# Design review: a nanobody against a Talaromyces marneffei acyl-CoA binding protein

Target, from the acyl-CoA binding protein family: MSLQERFEQATIDVKKLNKCDNSEKLEFYGLFKQAKGETFDPKSKPSAFAFEAKYKHQAWEKVSHLSVEEAQEQYIELFEKLKAKYGLSDE

Starting nanobody: QVQLQESGGGLVQPGGSLRLSCSASGSGSRIFAMGWYRQALGKQRELVANINFKGETNYIDSVKGRFTISRDNAKNMVYLQMNSLKPEDTAVYFCNAKTMSLSSILDFEAYWGQGTQVTVSS

A model of the two together, with the target as the first chain:
């Protein structure tokens, strides 16, 4: 399977993880945003009252230096790590 | 699916105190943030205070120094200690919880309680 195909499959299979804490979910989010090829805007800082937007912004910022391919590879790596640690549920 | 149950509302005189509690039960999802909103008669629902999974808090200016939000992670409880209550604080207070879902590439799901009435009058 190509890198793109492995990445797409991981984004489907991540929903089956038996465990995934808040920090890990945010890590997946940042990598996914970067892997889509969107450009991170550091000036688009959300309000402190908007915890969701604040943490999404920070999660993407942490990986905004990666190429699309590097972000896809790190997304797959994180998924495989958590799959090995916690397993997947059946559909 | 998270279910929220508020308690602790009631009638109190100006200058009095109340402590609101909210319990979260359900799927065992890790809660990202919890908060208290209020809605006075004829007004829009407004945020009062929130607290996230790291313990960070926010308050609207009108309650700073009087209200304290806190939580007990082990019990999935959030509390709002309301001191120096004023007639302007009269409202239905709603507990809110946010969880992160991977089902649509990290969406937040919001859950609401039924509300508890707080009435501040002499």
């Amino acid at each position: 399977m190509s890198l793109q195909e492995r990445f797409e499959q991981a984004t489907i299979d991540v929903k089956k993880l038996n465990k995934c804490d808040n920090s890990e979910k945010l890590e997946f989010y940042g990598l996914f945003k970067q892997a889509k090829g969107e450009t991170f805007d550091p000036k688009s800082k959300p309000s402190a009252f908007a915890f969701e937007a604040k943490y999404k912004h920070q999660a993407w910022e942490k990986v905004s230096h990666l190429s699309v391919e590097e972000a896809q590879e790190q997304y797959i790596e994180l998924f495989e790590k958590l799959k090995a640690k916690y397993g997947l549920s059946d559909e | 699916q998270v279910q929220l149950q508020e308690s602790g509302g009631g009638l109190v005189q100006p200058g009095g105190s109340l402590r609101l509690s909210c319990s979260a039960s359900g799927s065992g999802s890790r809660i990202f943030a919890m908060g208290w909103y209020r809605q006075a008669l004829g007004k829009q629902r407004e945020l009062v205070a929130n607290i996230n999974f790291k313990g960070e808090t926010n308050y609207i200016d009108s309650v700073k120094g009087r209200f304290t939000i806190s939580r007990d992670n082990a019990k999935n409880m959030v509390y709002l200690q309301m001191n120096s209550l004023k007639p302007e604080d009269t409202a239905v207070y709603f507990c809110n919880a946010k969880t992160m879902s991977l089902s649509s590439i990290l969406d937040f799901e919001a859950y609401w309680g039924q509300g508890t009435q707080v009435t501040v009058s002499s």

The site was largely helical. The nanobody's CDR1 lay by target Asn22, CDR2 covered target Phe49, Phe51 and Tyr55, and CDR3 reached across target Lys25, Leu26 and Tyr29. Numbering is sequential along each chain, without an antibody scheme.

All structures and mutation effects were computed predictions, not measurements. Each candidate mutated the working design, the best nanobody so far.

## Phe32Arg + Lys54Leu + Tyr59Phe

CDR1 Phe32 lay against target Phe51, Glu52 and Tyr55; in CDR2, Lys54 met target Tyr55 and Tyr59 grazed target Phe49. Built from the starting design, this candidate was predicted to bind far more weakly. No reliable pose emerged, though placing a charge among aromatic rings was a plausible cause.

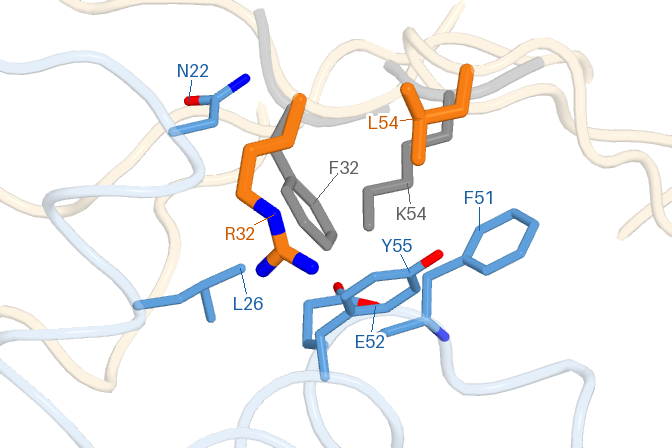
Phe32Arg and Lys54Leu overlaid on the earlier pose (old side chains gray, new orange), with target Phe51, Glu52 and Tyr55 in blue. In every panel, a dashed line is a polar contact in that particular model; some don't hold up in repeat predictions, and the text doesn't count them.

## Glu56Met + Phe108Pro

CDR2 Glu56 touched target Phe51, salt-bridged target Lys54 and hydrogen-bonded target Tyr55; CDR3 Phe108 covered target Glu52 and Lys56. Versus the working design, weaker binding was expected. Met56 kept only target Phe51, and Pro108 only target Glu52, so lost polar bonds or lost packing could have been responsible.

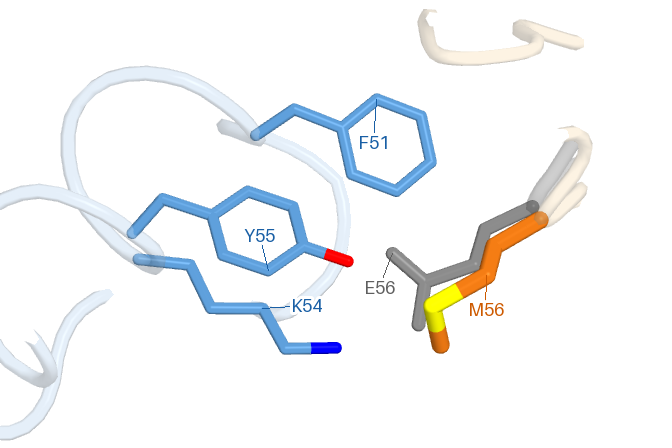
Glu56Met with target Phe51, Lys54 and Tyr55.

## Arg30Asn + Asn52Asp + Asn58Ile

CDR1 Arg30 touched target Asp21. In CDR2, Asn52 engaged target Phe51 and Tyr55, and Asn58 target Phe49 and the Ala48 backbone. The set was modelled as binding-neutral. Asn30 hydrogen-bonded target Asn22, Asp52 kept the bond to target Tyr55, and Ile58 traded a backbone bond for packing against target Phe51. Contacts lost by binder Phe32 and Phe53 perhaps offset any gain.

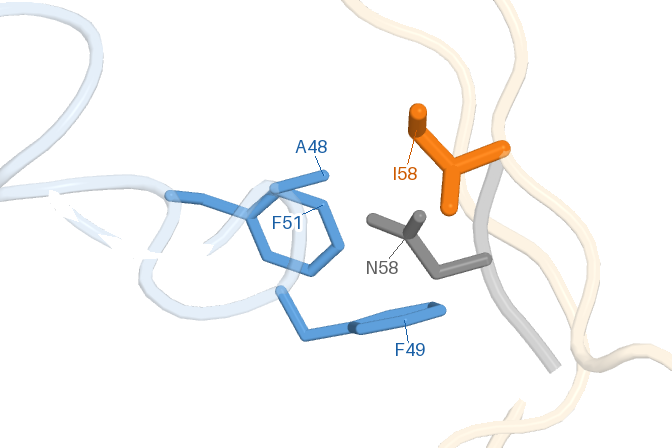
Asn58Ile with target Ala48, Phe49 and Phe51.

## Phe32Trp + Leu106Phe

Binder Phe32 met target Phe51, Glu52 and Tyr55, and CDR3 Leu106 target Lys25, Leu26 and Tyr29. The resulting candidate was the weaker predicted binder. Trp32 left target Phe51 for Asn22 and Leu26, Phe106 shifted toward target Phe28 and Phe32, and binder Asn52 lost its hydrogen bond. Extra bulk may have disturbed the fit.

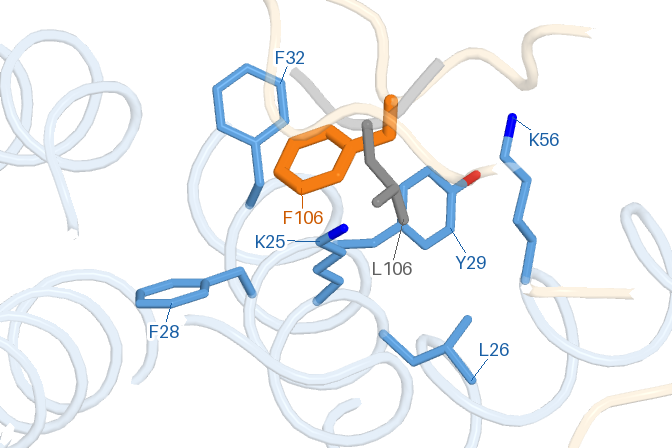
Leu106Phe with target Phe28, Tyr29 and Phe32.

## Phe32Val + Glu56Tyr

Binder Phe32 and Glu56 both contacted target Phe51 and Tyr55, and Glu56 also paired with target Lys54. Against the working design, predicted binding was much weaker. Tyrosine cannot preserve a salt bridge, but without a dependable pose neither mutation could be singled out.

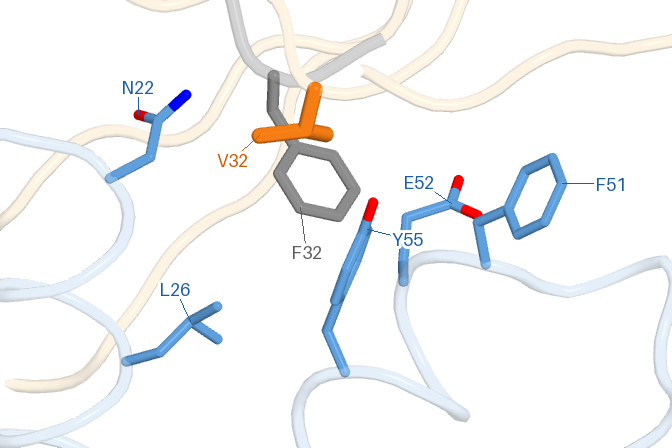
Phe32Val with target Phe51, Glu52 and Tyr55.

## Arg30Thr + Lys54Ile + Ser104Tyr

Binder Arg30 and Lys54 rested on target Asp21 and Tyr55 respectively, while CDR3 Ser104 had no consistent partner. The combination was computed to be neutral. Tyr104 reached target Phe32, possibly compensating for the fainter contacts of Thr30 and Ile54.

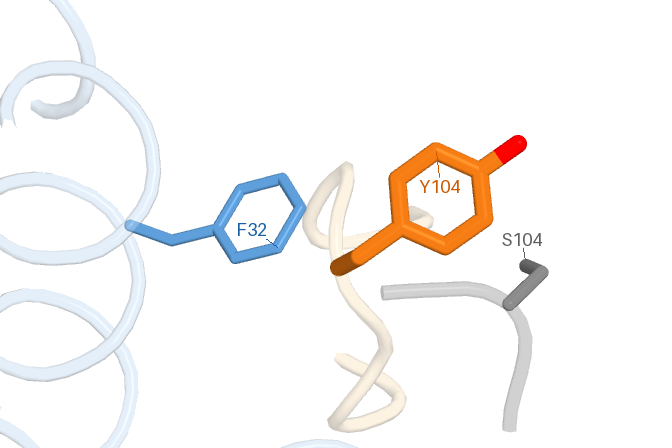
Ser104Tyr with target Phe32, the earlier binder overlaid on the new pose.

## Asn52Asp + Ser101Thr + Ile105Pro

Binder Asn52 engaged target Phe51 and Tyr55. In CDR3, Ser101 lacked a partner and Ile105 skimmed target Tyr29 and Phe32. This candidate was predicted to bind more strongly and became the working design. Pro105 settled against both rings, and Asp52 added packing to its bond with target Tyr55, although binder Glu56 lost its own bond there. Proline may have supplied a rigid nonpolar surface for the aromatics, but its contribution was not isolated.

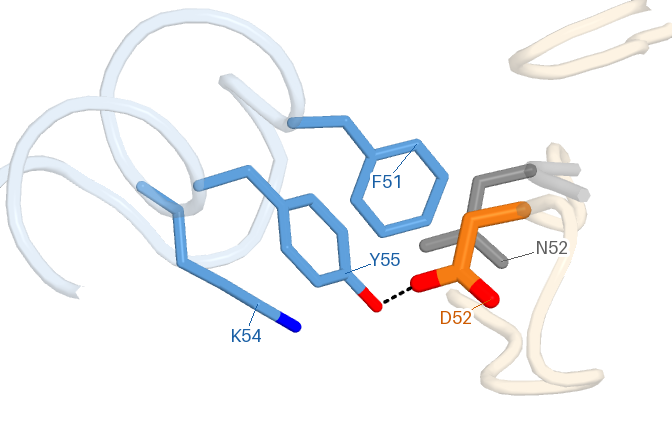
Asn52Asp with target Phe51, Lys54 and Tyr55.

## Phe32Leu + Ile51Glu + Leu102Met

Binder Phe32 still met target Phe51, Glu52 and Tyr55, CDR2 Ile51 brushed target Phe51, and CDR3 Leu102 touched target Val14, Lys25 and Phe28. Relative to the working design, far weaker binding was expected. Met102 added target Lys15 and Cys20, but Leu32 lost target Phe51 and Glu52. Binder Glu51 found no partner, and its charge may have unsettled CDR2.

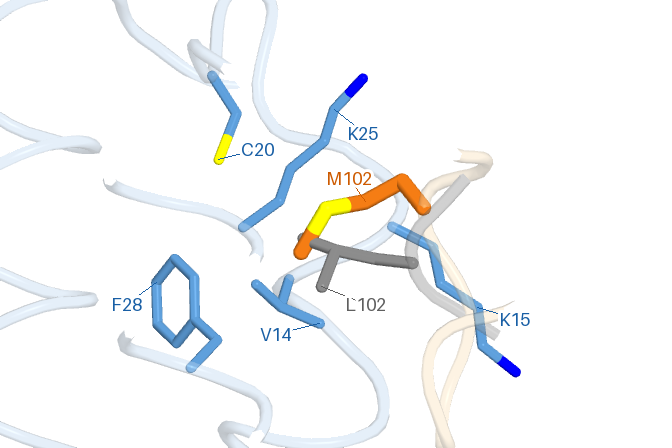
Leu102Met with target Val14, Lys15, Cys20, Lys25 and Phe28.

## Tyr59Ser + Leu106Trp + Phe108Tyr

Binder Tyr59 grazed target Phe49, Leu106 met target Tyr29 and Lys56, and Phe108 covered target Glu52 and Lys56. The mutations were a predicted loss for binding. Trp106 spread over target Phe28, Tyr29 and Phe32, apparently displacing binder Pro105, while Tyr108 lost target Lys56.

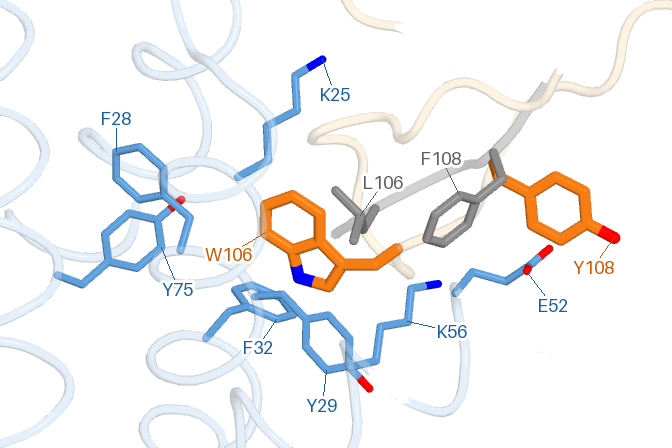
Leu106Trp and Phe108Tyr with target Phe28, Tyr29, Phe32, Glu52 and Lys56.

## Gly55Asp + Asn58Ile + Glu109Gly

Binder Asn58 touched target Phe49 and bonded the Ala48 backbone; CDR2 Gly55 and CDR3 Glu109 made no lasting contact. The candidate was modelled as the stronger binder and was carried forward. Ile58 lay across target Ala48, Phe49 and Phe51, a plausible hydrophobic match, while binder Phe32 left target Phe51 and Glu52 for Asn22. Asp55 and Gly109 remained unengaged, but Asn58Ile had appeared in a neutral set, so they may have helped indirectly.

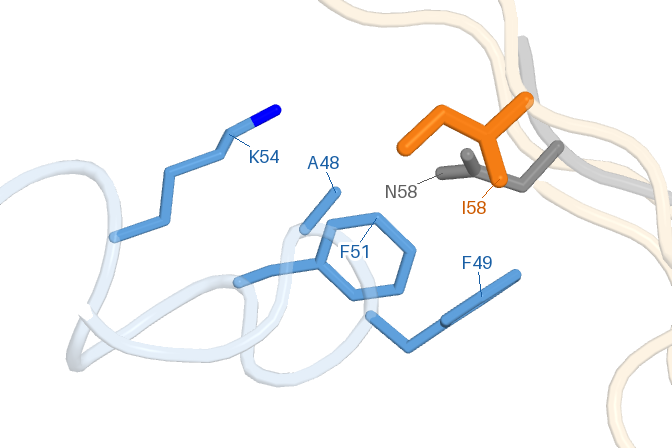
Asn58Ile with target Ala48, Phe49, Phe51 and Lys54.

## Ser103Asp + Pro105Leu

CDR3 Ser103 skimmed target Lys15, and Pro105 sat against target Tyr29 and Phe32. Compared with the working design, predicted binding was far weaker. Both replacements kept those contacts, leaving the drop largely unexplained, although binder Lys54 approached the like-charged target Lys62.

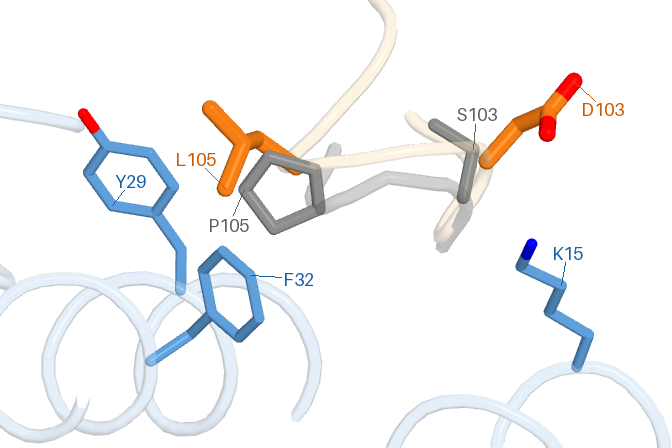
Ser103Asp and Pro105Leu with target Lys15, Tyr29 and Phe32.

## Gly28Thr + Lys98Arg

CDR1 Gly28 had no regular partner, and CDR3 Lys98 leaned on target Phe51. The pair was binding-neutral in the prediction. Thr28 stayed free, while Arg98 kept that packing and salt-bridged target Glu52. The cost of desolvating the charges may have cancelled their attraction.

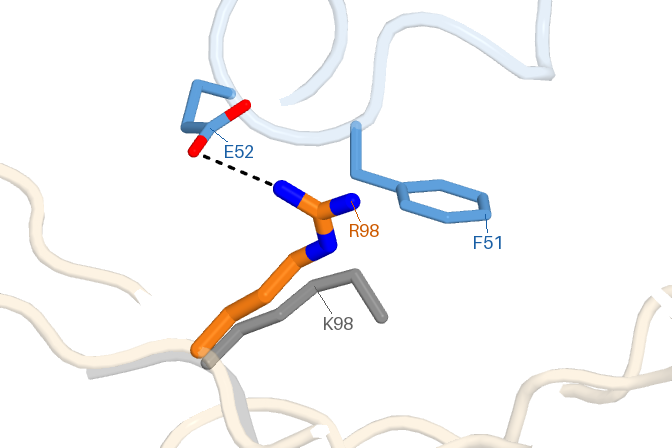
Lys98Arg with target Phe51 and Glu52.

## Phe32Lys + Pro105Gly + Phe108Asn

Binder Phe32 touched target Asn22 and Tyr55, Pro105 target Tyr29 and Phe32, and Phe108 target Glu52 and Lys56. This candidate was computed to bind much more weakly. Lys32 turned to target Glu52, while Gly105 and Asn108 kept only glancing contacts. Stripping nonpolar surface from several places probably accounted for the loss.

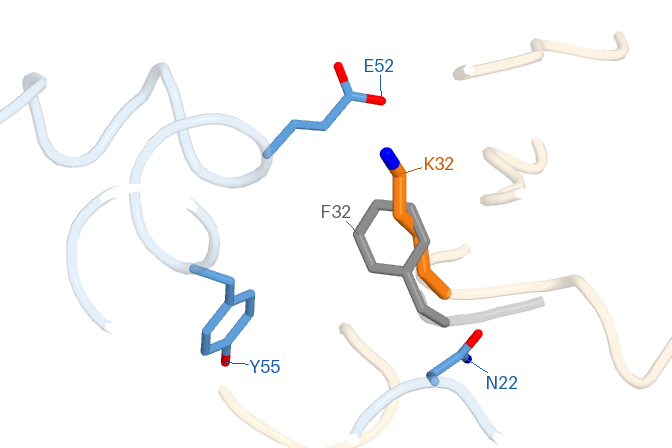
Phe32Lys with target Asn22, Glu52 and Tyr55.

## Ser103Gln + Pro105Leu

Binder Ser103 bordered target Lys15, and Pro105 met target Tyr29 and Phe32. Versus the working design, equally good binding was expected. Gln103 brushed target Val14 and Lys15, and Leu105 held both rings. Only position 103 differed from Ser103Asp + Pro105Leu, implicating aspartate in that loss, for reasons the contacts did not reveal.

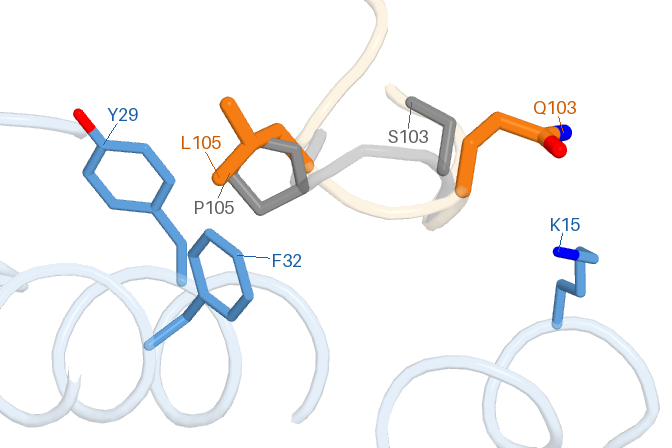
Ser103Gln and Pro105Leu with target Lys15, Tyr29 and Phe32.

## Ile31Thr + Ser103Leu + Pro105Gly

CDR1 Ile31 made a backbone hydrogen bond to target Asn22, Ser103 grazed target Lys15, and Pro105 covered target Tyr29 and Phe32. The set was a modelled loss for binding. Thr31 and Leu103 preserved their contacts, but Gly105 lost both rings, suggesting that this position needed a side chain.

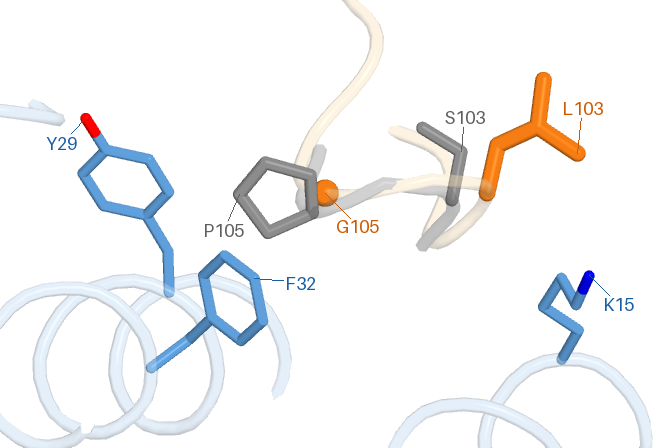
Ser103Leu and Pro105Gly with target Lys15, Tyr29 and Phe32.

## Phe32Val + Lys54Arg

Binder Phe32 touched target Asn22 and Tyr55, while binder Lys54 no longer had a stable partner. The candidate was the stronger predicted binder and became the working design. Val32 kept both contacts, Arg54 brushed target Leu26, Tyr55 and Gln58, and binder Phe108 gained target Tyr55. Valine perhaps made room for that ring; its earlier poor result could have reflected Glu56Tyr or the older background.

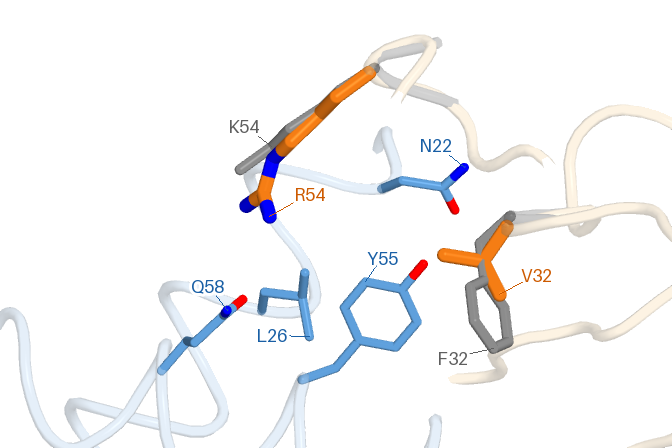
Phe32Val and Lys54Arg with target Asn22, Leu26, Tyr55 and Gln58.

## Gly28Val + Arg30Asn + Ala33Ser

In CDR1, Gly28 was unengaged, Arg30 skimmed target Asn22 and Lys25, and Ala33 grazed target Tyr55. Against the working design, predicted binding was about equal. Only Asn30 gained an interaction, a hydrogen bond to target Lys25 that may merely have replaced one with water.

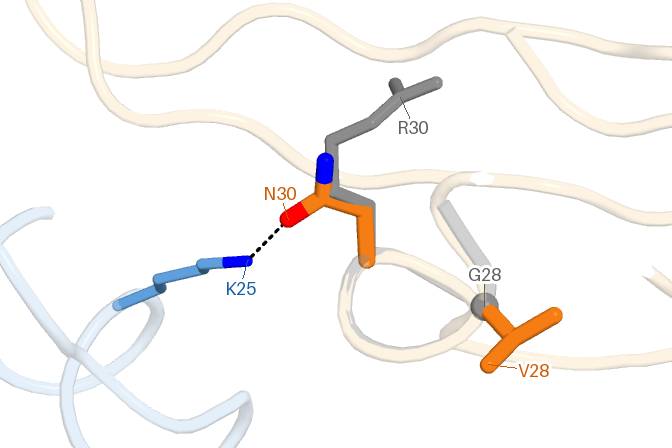
Gly28Val and Arg30Asn with target Lys25.

## Ala33Ser + Asp107Ser

Binder Ala33 lightly touched target Tyr55, and CDR3 Asp107 had no persistent contact. The pair was predicted to be binding-neutral. Neither serine changed the contacts, consistent with peripheral roles.

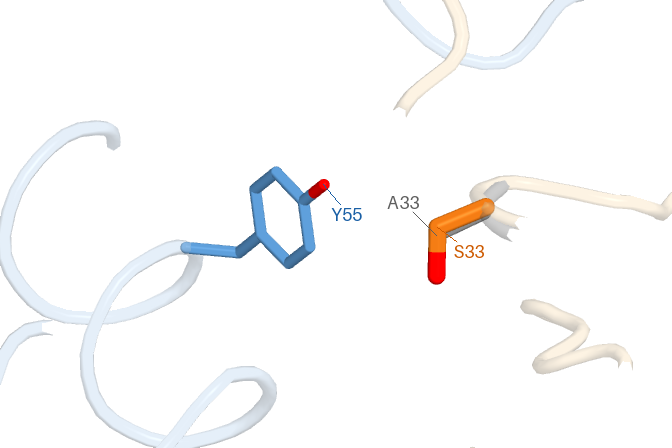
Ala33Ser with target Tyr55.

## Ile31His + Met100Ser + Leu102Glu

Binder Ile31 bonded target Asn22. In CDR3, Met100 lay against target Asn22, Lys25 and Leu26, and Leu102 against target Cys20, Lys25 and Phe28. Built from the working design, this candidate was expected to bind far more weakly. No trustworthy pose emerged. Replacing two hydrophobic anchors with polar groups was a likely cause, though His31 could have contributed.

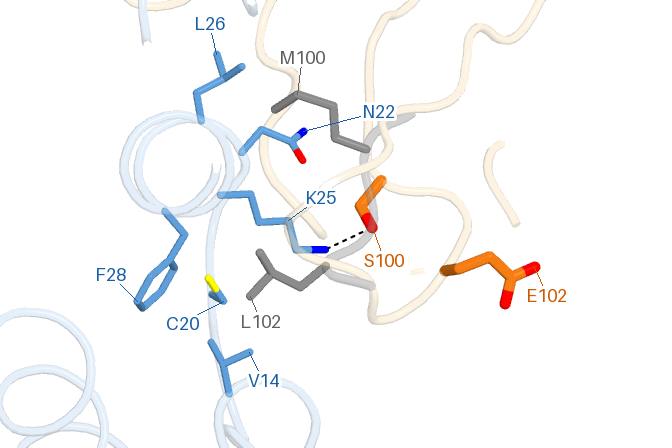
Met100Ser and Leu102Glu with target Cys20, Lys25, Leu26 and Phe28.

## The final design and what the predictions favor

The best design carried Phe32Val + Asn52Asp + Lys54Arg + Gly55Asp + Asn58Ile + Ser101Thr + Ile105Pro + Glu109Gly. Its interface was confidently modelled, with predicted binding far stronger than at the start.

Final sequence: QVQLQESGGGLVQPGGSLRLSCSASGSGSRIVAMGWYRQALGKQRELVANIDFRDETIYIDSVKGRFTISRDNAKNMVYLQMNSLKPEDTAVYFCNAKTMTLSSPLDFGAYWGQGTQVTVSS

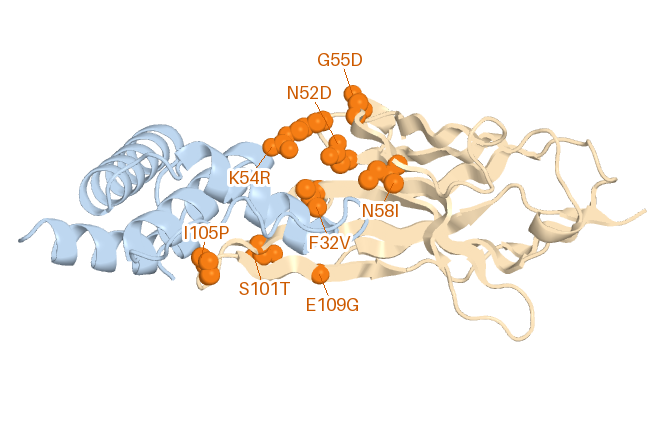
The final complex, target pale blue and binder pale orange, with mutated side chains as orange spheres.

The predictions favor nonpolar coverage of the target's aromatic patches: binder Leu47 and Ile58 on target Phe49 and Phe51, and proline or leucine at 105 on target Tyr29 and Phe32. They also favor keeping binder Phe53, Met100 and Leu102 along the target helix from Asn22 to Phe28, with binder Val32, Phe108 and a hydrogen-bonding Asp52 around target Tyr55. Extra polar bonds from binder positions 30 and 98 brought no evident benefit.

In the binder, the predictions argue against aspartate at 103, glycine at 105, aromatics at 106, positive charge at 32, polar residues at 100 and 102, and replacing Phe108. Only the aspartate was isolated by a matched comparison; the other cautions rest on combined mutations.